# Fitting a nanobody to the helices and chain ends of an acyl carrier protein

How can a binder grip a hydrophobic patch bordered by charged side chains and exposed backbone? It must cover the nonpolar surface without crowding it or burying polar groups that have no partner. That is the problem posed by this site on an acyl carrier protein from Bacteroidota.

Target sequence: MENFKKTFDKLLIDTLGISQEDIKFDVHFTNDLGADSLDLVELTIEFEKVFKITIPDKDVEQLQTIGDVESYLKKQVELCLKY

Starting nanobody: QVQLQESGGGLVQAGGSLRLSCAASGSISSIILSGWYRQAPGKEREFVAAIIFEDFIVYADSVKGRFTISRDNAKNTVYLQMNSLKPEDTAVYYCAVRVVENREYRYWGQGTQVTVSS

Here is the predicted structure of the unmutated complex.
Amino acid sequence: MENFKKTFDKLLIDTLGISQEDIKFDVHFTNDLGADSLDLVELTIEFEKVFKITIPDKDVEQLQTIGDVESYLKKQVELCLKY
Amino acid sequence: QVQLQESGGGLVQAGGSLRLSCAASGSISSIILSGWYRQAPGKEREFVAAIIFEDFIVYADSVKGRFTISRDNAKNTVYLQMNSLKPEDTAVYYCAVRVVENREYRYWGQGTQVTVSS
């Protein structure tokens, strides 16, 4: 998938103020990056804008690592292609 | 609702090129997928290429490096540039669009025939 990783990483960098080197699959938003609840809401809003989706609150609660969000969004792309 | 008008199909020799176009009209401000699918005789419709969300581009493995999808937002038109065509690319090519307001539904064009002779 072209441009997915570029766009995904850019949103993390711009929203959380982190560097490219901080972006790893197992990195926890709160425990490793120190994101607070406002940071996480802002990040969710930016992903919803770019991916033109709505992420239910119950799903947001399960998205604890960068890898969790990446996998969730890739699933949304796959669903968009198949259905 | 969304209406799709395809053009650019035809007969071409192997190794040749064609450019397909799909103009979208109607409720188009919320498009989340613009893409191309194809169906060869006796086969199921298969994915070819799409632009998803802002600019995520996906190709089927069978067309990578040969086909290029692009979009002109001012004209609400998506293109499929098909280079190095093979007889195996012979199919009816369908434009498809998905919109935010009806994410469960994919709008389809009527299809355009692409025939690649050896």

All structures and changes in binding here come from computation, not from experiment. Residues are numbered sequentially along each chain, without an antibody numbering scheme. Mutations are always in the nanobody, and each mutant is built on and compared with the template, the best design so far.

## The CDR2 loop and its neighbors

What does D55N/F56P/R103K do? Nanobody Asp55 and Arg103 hydrogen-bond to target Asn3 and Lys52, respectively, while Phe56 lies against target Met1, Asn3, Phe4, Thr7 and Phe51.

Prediction: The mutant binds worse and has no reliable placement. Proline may distort CDR2, but the three effects cannot be separated.

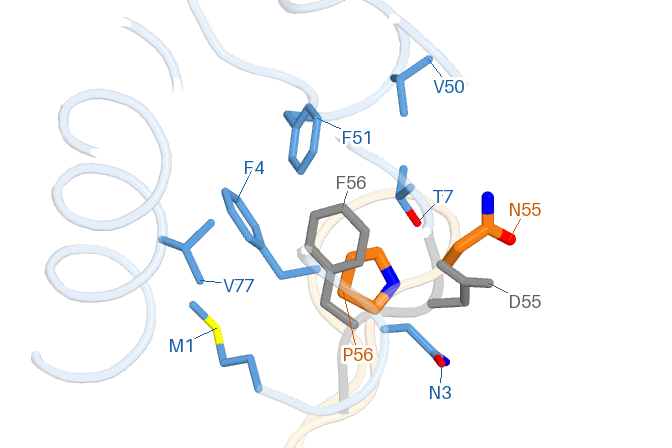
F56P and D55N near target Asn3, Phe4 and Phe51, with old side chains gray, new ones orange and target residues blue. In every panel, a dashed line is a polar contact in that particular model; only those that persist from model to model count as bonds in the text.

How does F53P fare? The original ring contacts target Phe51, Ile53 and Val77.

Prediction: It is deleterious, leaving the binding geometry uncertain. In this loop, proline alone probably cannot replace the ring's hydrophobic coverage.

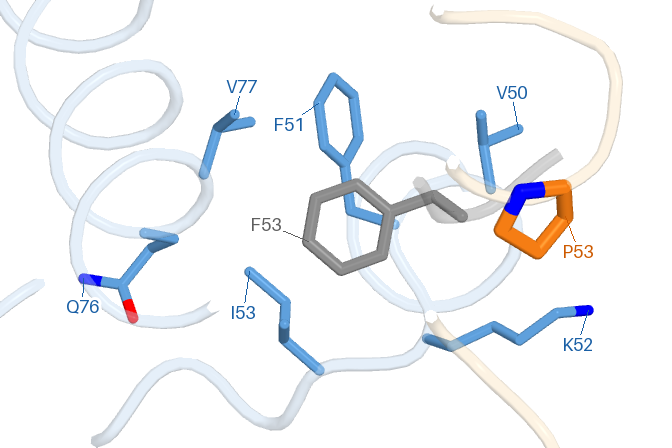
F53P overlaid on the template's pose, near target Phe51, Ile53 and Val77.

What about A50L, where the nanobody's alanine only grazes target Leu81?

Prediction: Binding is worse, and no dependable complex emerges. The gap may be too small for leucine.

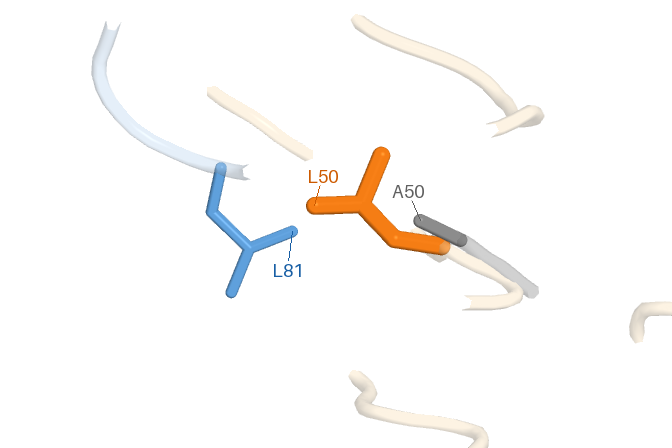
A50L overlaid on the template's pose, beside target Leu81.

## CDR1 and the target's C-terminus

What follows from I31L/L33K/R106Y? Nanobody Ile31 brushes target Lys52, and Leu33 meets target Cys80 and Leu81. Arg106 hydrogen-bonds to the target backbone from Leu81 to Tyr83 and leans on Tyr83.

Prediction: The combination is unfavorable, with no trustworthy pose. Placing lysine's charge against nonpolar residues is one plausible cost.

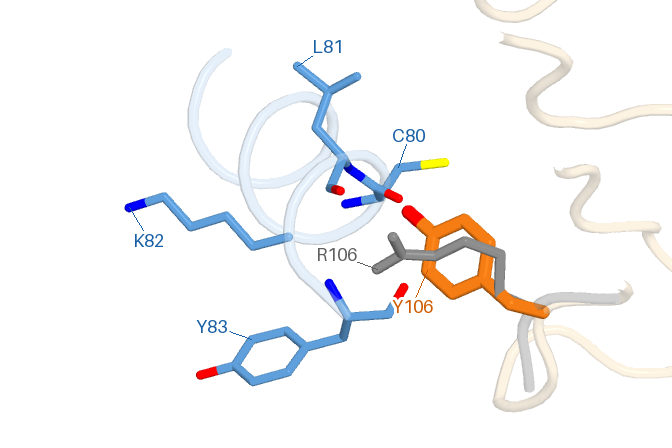
R106Y overlaid on the template's pose, near target Cys80 through Tyr83.

How does L33M/F53N/D55H compare? It alters the leucine on target Cys80 and Leu81, the ring on target Phe51, Ile53 and Val77, and the aspartate bonded to target Asn3.

Prediction: This mutant binds worse and cannot be placed with confidence. Polar asparagine may suit the hydrophobic patch poorly, though it is not tested alone.

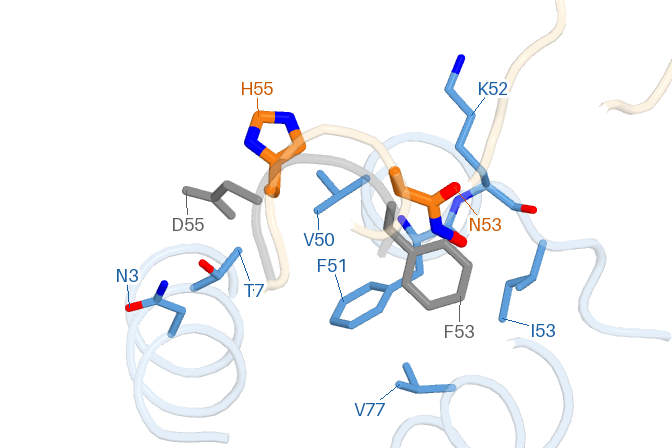
F53N and D55H near target Asn3, Phe51 and Val77.

## Around the target's N-terminus

What does a hydroxyl do in F56Y? The existing ring sits among target Met1, Asn3, Phe4, Thr7 and Phe51.

Prediction: The mutation is deleterious, and the pose becomes doubtful. The spot may lack room or a partner for the hydroxyl.

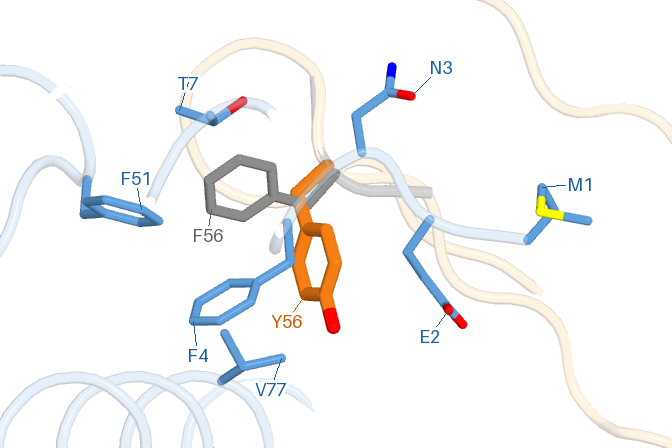
F56Y near target Met1, Phe4, Thr7 and Phe51.

And F56V/R98I? This replaces the same ring along with nanobody Arg98, which touches target Cys80 and Tyr83 and hydrogen-bonds to their backbone.

Prediction: The pair binds far better and becomes the template. Val56 contacts target Phe4, while Ile98 just reaches target Cys80. Nanobody Arg45 now meets target Tyr83, and Asp55 bonds to target Thr7, although Ile32 and Ile52 lose target Cys80. Smaller side chains may let the surfaces settle together, but neither mutation can be credited separately.

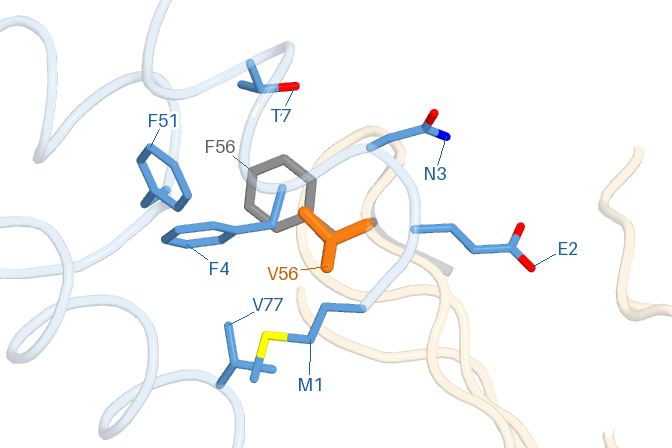
F56V near target Phe4, Thr7 and Phe51.

## Around target Cys80 and Leu81

What happens with S30D/L33A/R106K? Nanobody Ser30 hydrogen-bonds to target Lys52, and Leu33 covers target Cys80 and Leu81. Arg106 now bonds to the backbone of target Cys80 and Lys82 while touching Tyr83.

Prediction: The result is strongly unfavorable, without a credible pose. Alanine offers less nonpolar surface and lysine fewer hydrogen-bond donors, and either could matter.

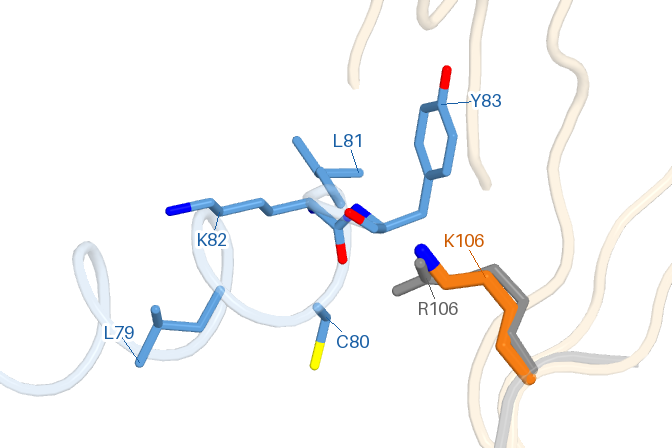
R106K overlaid on the template's pose, near target Cys80, Lys82 and Tyr83.

Does shape alone matter in I52L? The nanobody's isoleucine rests against target Leu81.

Prediction: The swap is beneficial and is carried forward. Leu52 reaches target Val77 and Cys80 as well as Leu81. Branching farther from the backbone probably fits this helical surface more closely.

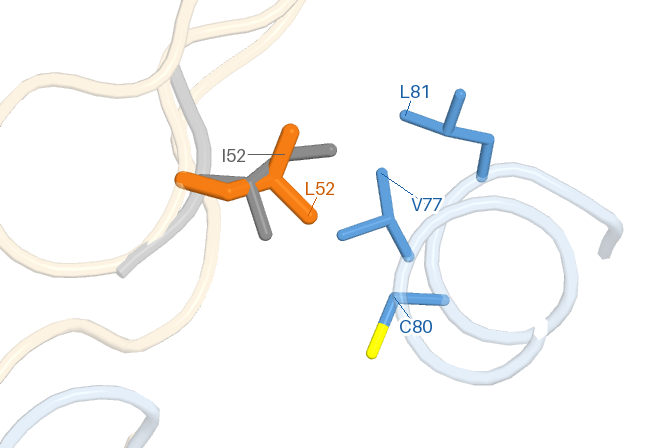
I52L beside target Val77, Cys80 and Leu81.

## Around target Phe51 and Lys52

How does F53P fare on this template, where the ring touches target Phe51 and Val77?

Prediction: Binding is far worse, with no convincing arrangement of the partners. Again, nothing seems to compensate for the missing ring.

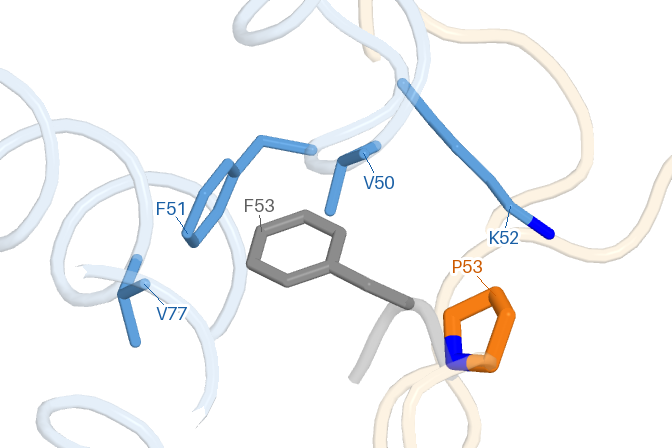
F53P overlaid on the template's pose, near target Phe51 and Val77.

What does V100T/E101R bring to CDR3? Nanobody Val100 skims target Lys52, and Glu101 has no lasting partner.

Prediction: The pair is deleterious. Arg101 reaches target Lys52 and Ile53, while Thr100 makes no stable contact. Nanobody Ile98 gains target Cys80, but Ser30, Leu33 and Ile57 lose contacts with target Lys52, Leu81 and Glu2, respectively. Those losses may outweigh the gains.

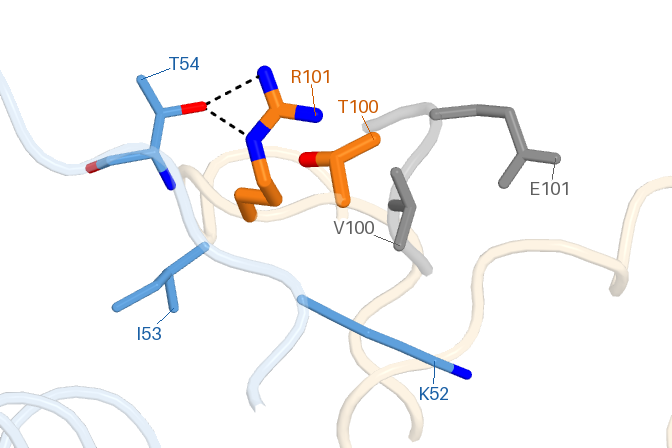
E101R and V100T near target Lys52 and Ile53, with the template overlaid on the mutant's pose.

What about F53V, which puts a small branched side chain where the ring meets target Phe51 and Val77?

Prediction: It binds far worse. Val53 holds no persistent contact, nanobody Leu33 and Leu52 lose target Cys80, and Ser30 loses its bond to target Lys52. Valine appears too short to bridge the gap.

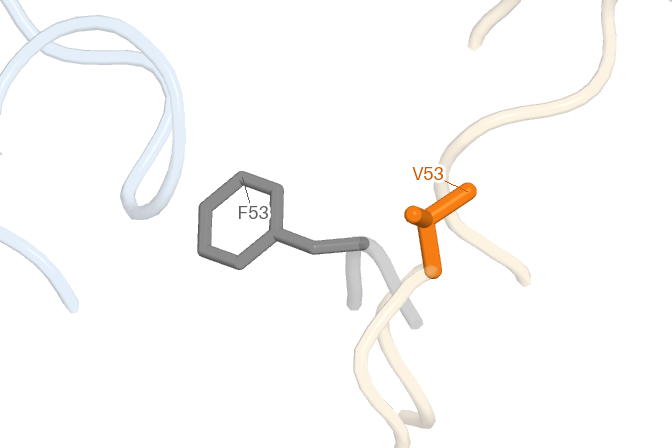
F53V, with the template overlaid on the mutant's pose.

What comes of I32Y/F53P/E54P? Nanobody Ile32 touches target Lys52, Phe53 meets target Phe51 and Val77, and Glu54 has no consistent contact in this template.

Prediction: The trio is favorable and becomes the template. Tyr32 spans target Lys52 and Cys80, Pro53 touches target Lys52, and Pro54 nestles against target Thr7, Val50 and Phe51. Some contacts elsewhere disappear, including nanobody Leu33's with target Leu81. Since F53P alone is deleterious, its companions evidently matter, perhaps by reshaping the loop and replacing the lost coverage.

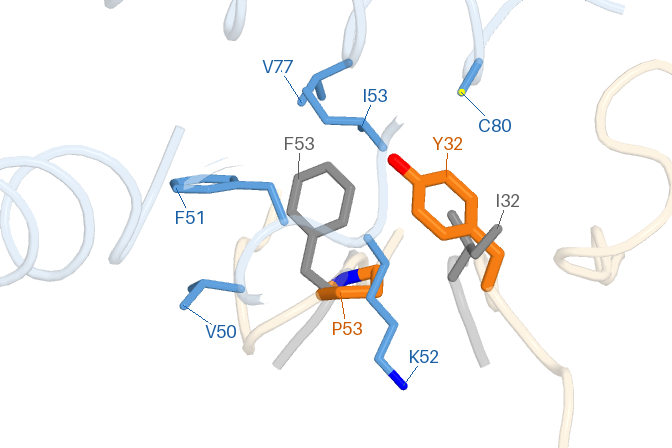
F53P and I32Y near target Phe51, Lys52 and Cys80.

## The CDR2 strand and turn

How does V58A/V100T/E101R fare? Nanobody Val58 bridges target Met1 and Leu81, while Val100 and Glu101 have no regular partners.

Prediction: The mutant binds worse. Ala58 only brushes those target residues, and Thr100 and Arg101 find none, though Val56 gains target Met1. Thinner packing may contribute, but the CDR3 pair was already unfavorable without V58A.

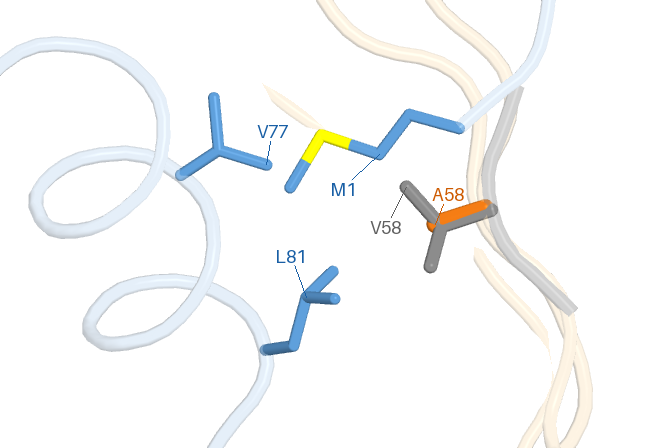
V58A near target Met1 and Leu81.

What is the effect of I57P/I98V/R103H? Nanobody Ile57 touches target Glu2 and shares a backbone hydrogen bond with it. Ile98 contacts target Cys80, and Arg103 bonds to the backbone of target Lys52.

Prediction: The set is strongly deleterious, and its pose is unresolved. Proline has no amide hydrogen and could disrupt the backbone pairing, although the other mutations may share the cost.

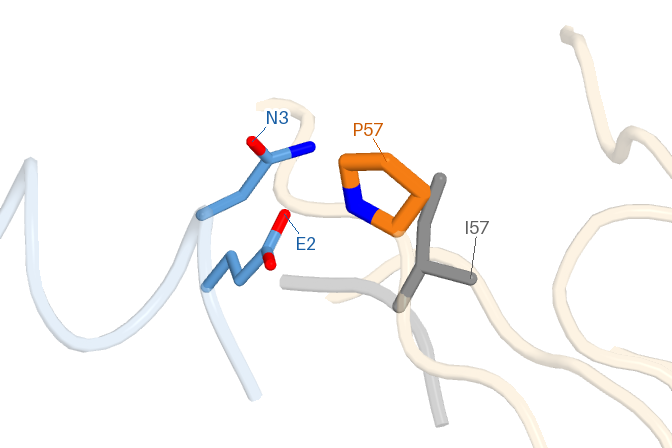
I57P beside target Glu2 and Asn3.

What about A50L/P54V? Nanobody Ala50 lightly touches target Leu81, and Pro54 sits against target Thr7, Val50 and Phe51.

Prediction: Binding is far worse, with no reliable model of the complex. Valine may loosen the turn, but A50L was unfavorable alone, so the loss cannot be assigned to P54V.

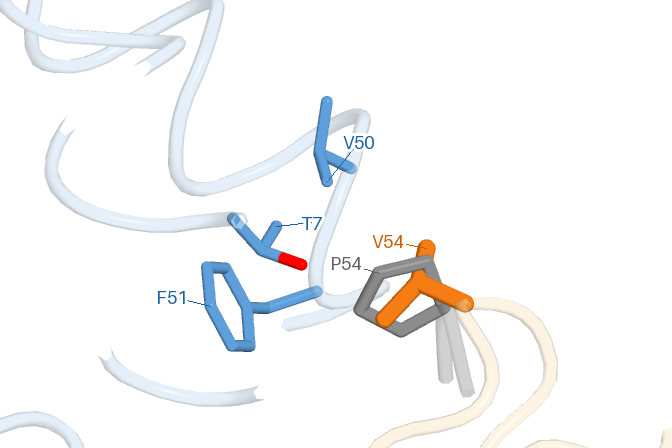
P54V near target Thr7, Val50 and Phe51.

## The edges of the hydrophobic patch

What does Y32F/I57L/R106W do? Nanobody Tyr32 contacts target Lys52 and Cys80, and Ile57 pairs with target Glu2. Arg106 bonds to the backbone of target Cys80 and Lys82 and touches Tyr83.

Prediction: The mutant binds better and is the new template. Phe32 and Leu57 keep their predecessors' contacts, while Trp106 lies across target Leu81, Lys82 and Tyr83. Nanobody Leu33 shifts from target Cys80 to Leu81, and Leu52 regains target Cys80. The broad indole may repay the lost hydrogen bonds, though its contribution is not isolated.

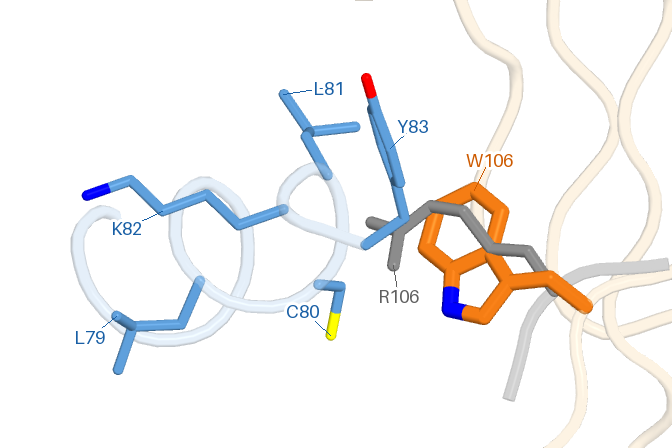
R106W near target Leu81, Lys82 and Tyr83.

How does P53F/L57H compare? Nanobody Pro53 now touches target Phe51 and Lys52, and Leu57 pairs with target Glu2.

Prediction: The combination is unfavorable. His57 keeps the pairing and Phe53 meets target Val50 and Lys52, but nanobody Pro54 loses target Thr7 and Phe51. The restored ring may displace its neighbor.

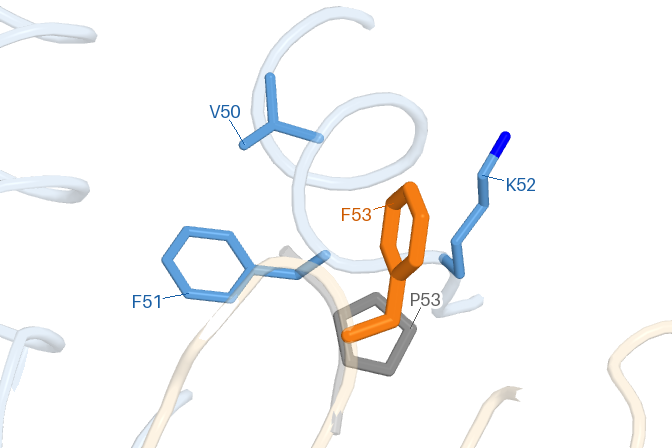
P53F near target Val50, Phe51 and Lys52.

## What this target wants

The best design carries I32F/I52L/F53P/E54P/F56V/I57L/R98I/R106W. It is predicted to bind far better than the starting nanobody, with a confidently modelled interface.

Final sequence: QVQLQESGGGLVQAGGSLRLSCAASGSISSIFLSGWYRQAPGKEREFVAAILPPDVLVYADSVKGRFTISRDNAKNTVYLQMNSLKPEDTAVYYCAVIVVENREYWYWGQGTQVTVSS

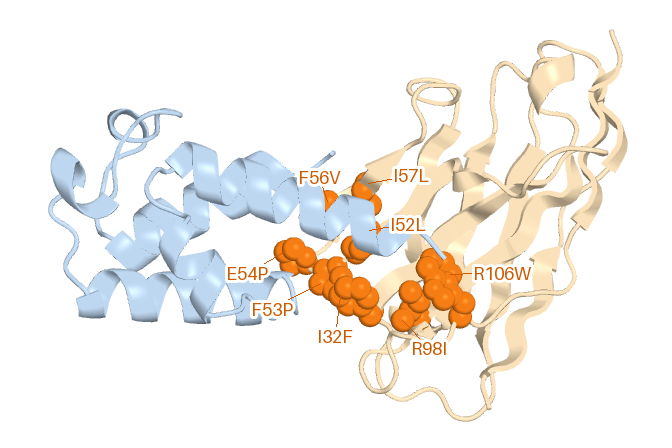
The final complex, with the target pale blue, the nanobody pale orange and side chains that differ from the start as orange spheres.

The predictions favor well-fitted nonpolar side chains. Against the target helix bearing Val77, Cys80 and Leu81, they favor nanobody Leu52, supported by Phe32, Leu33 and Val58, with alanine left at position 50. Near target Phe51, they favor either Phe53 in the original loop or the Pro53–Pro54 pair with an aromatic residue at 32.

At the target's N-terminus, the favored design has a compact Val56 against target Phe4 and a residue at 57 that preserves backbone pairing with target Glu2. At the C-terminus, it has Ile98 in place of arginine, with Trp106 and framework Tyr37, Arg45 and Trp108 around target Tyr83. Nanobody Arg103 keeps its bond to the backbone of target Lys52.

The models argue against leucine at 50, tyrosine at 56, and shrinking Phe53 on its own. Proline at 56 or 57 and lysine or alanine at 33 also look risky, although that evidence comes only from combined mutations.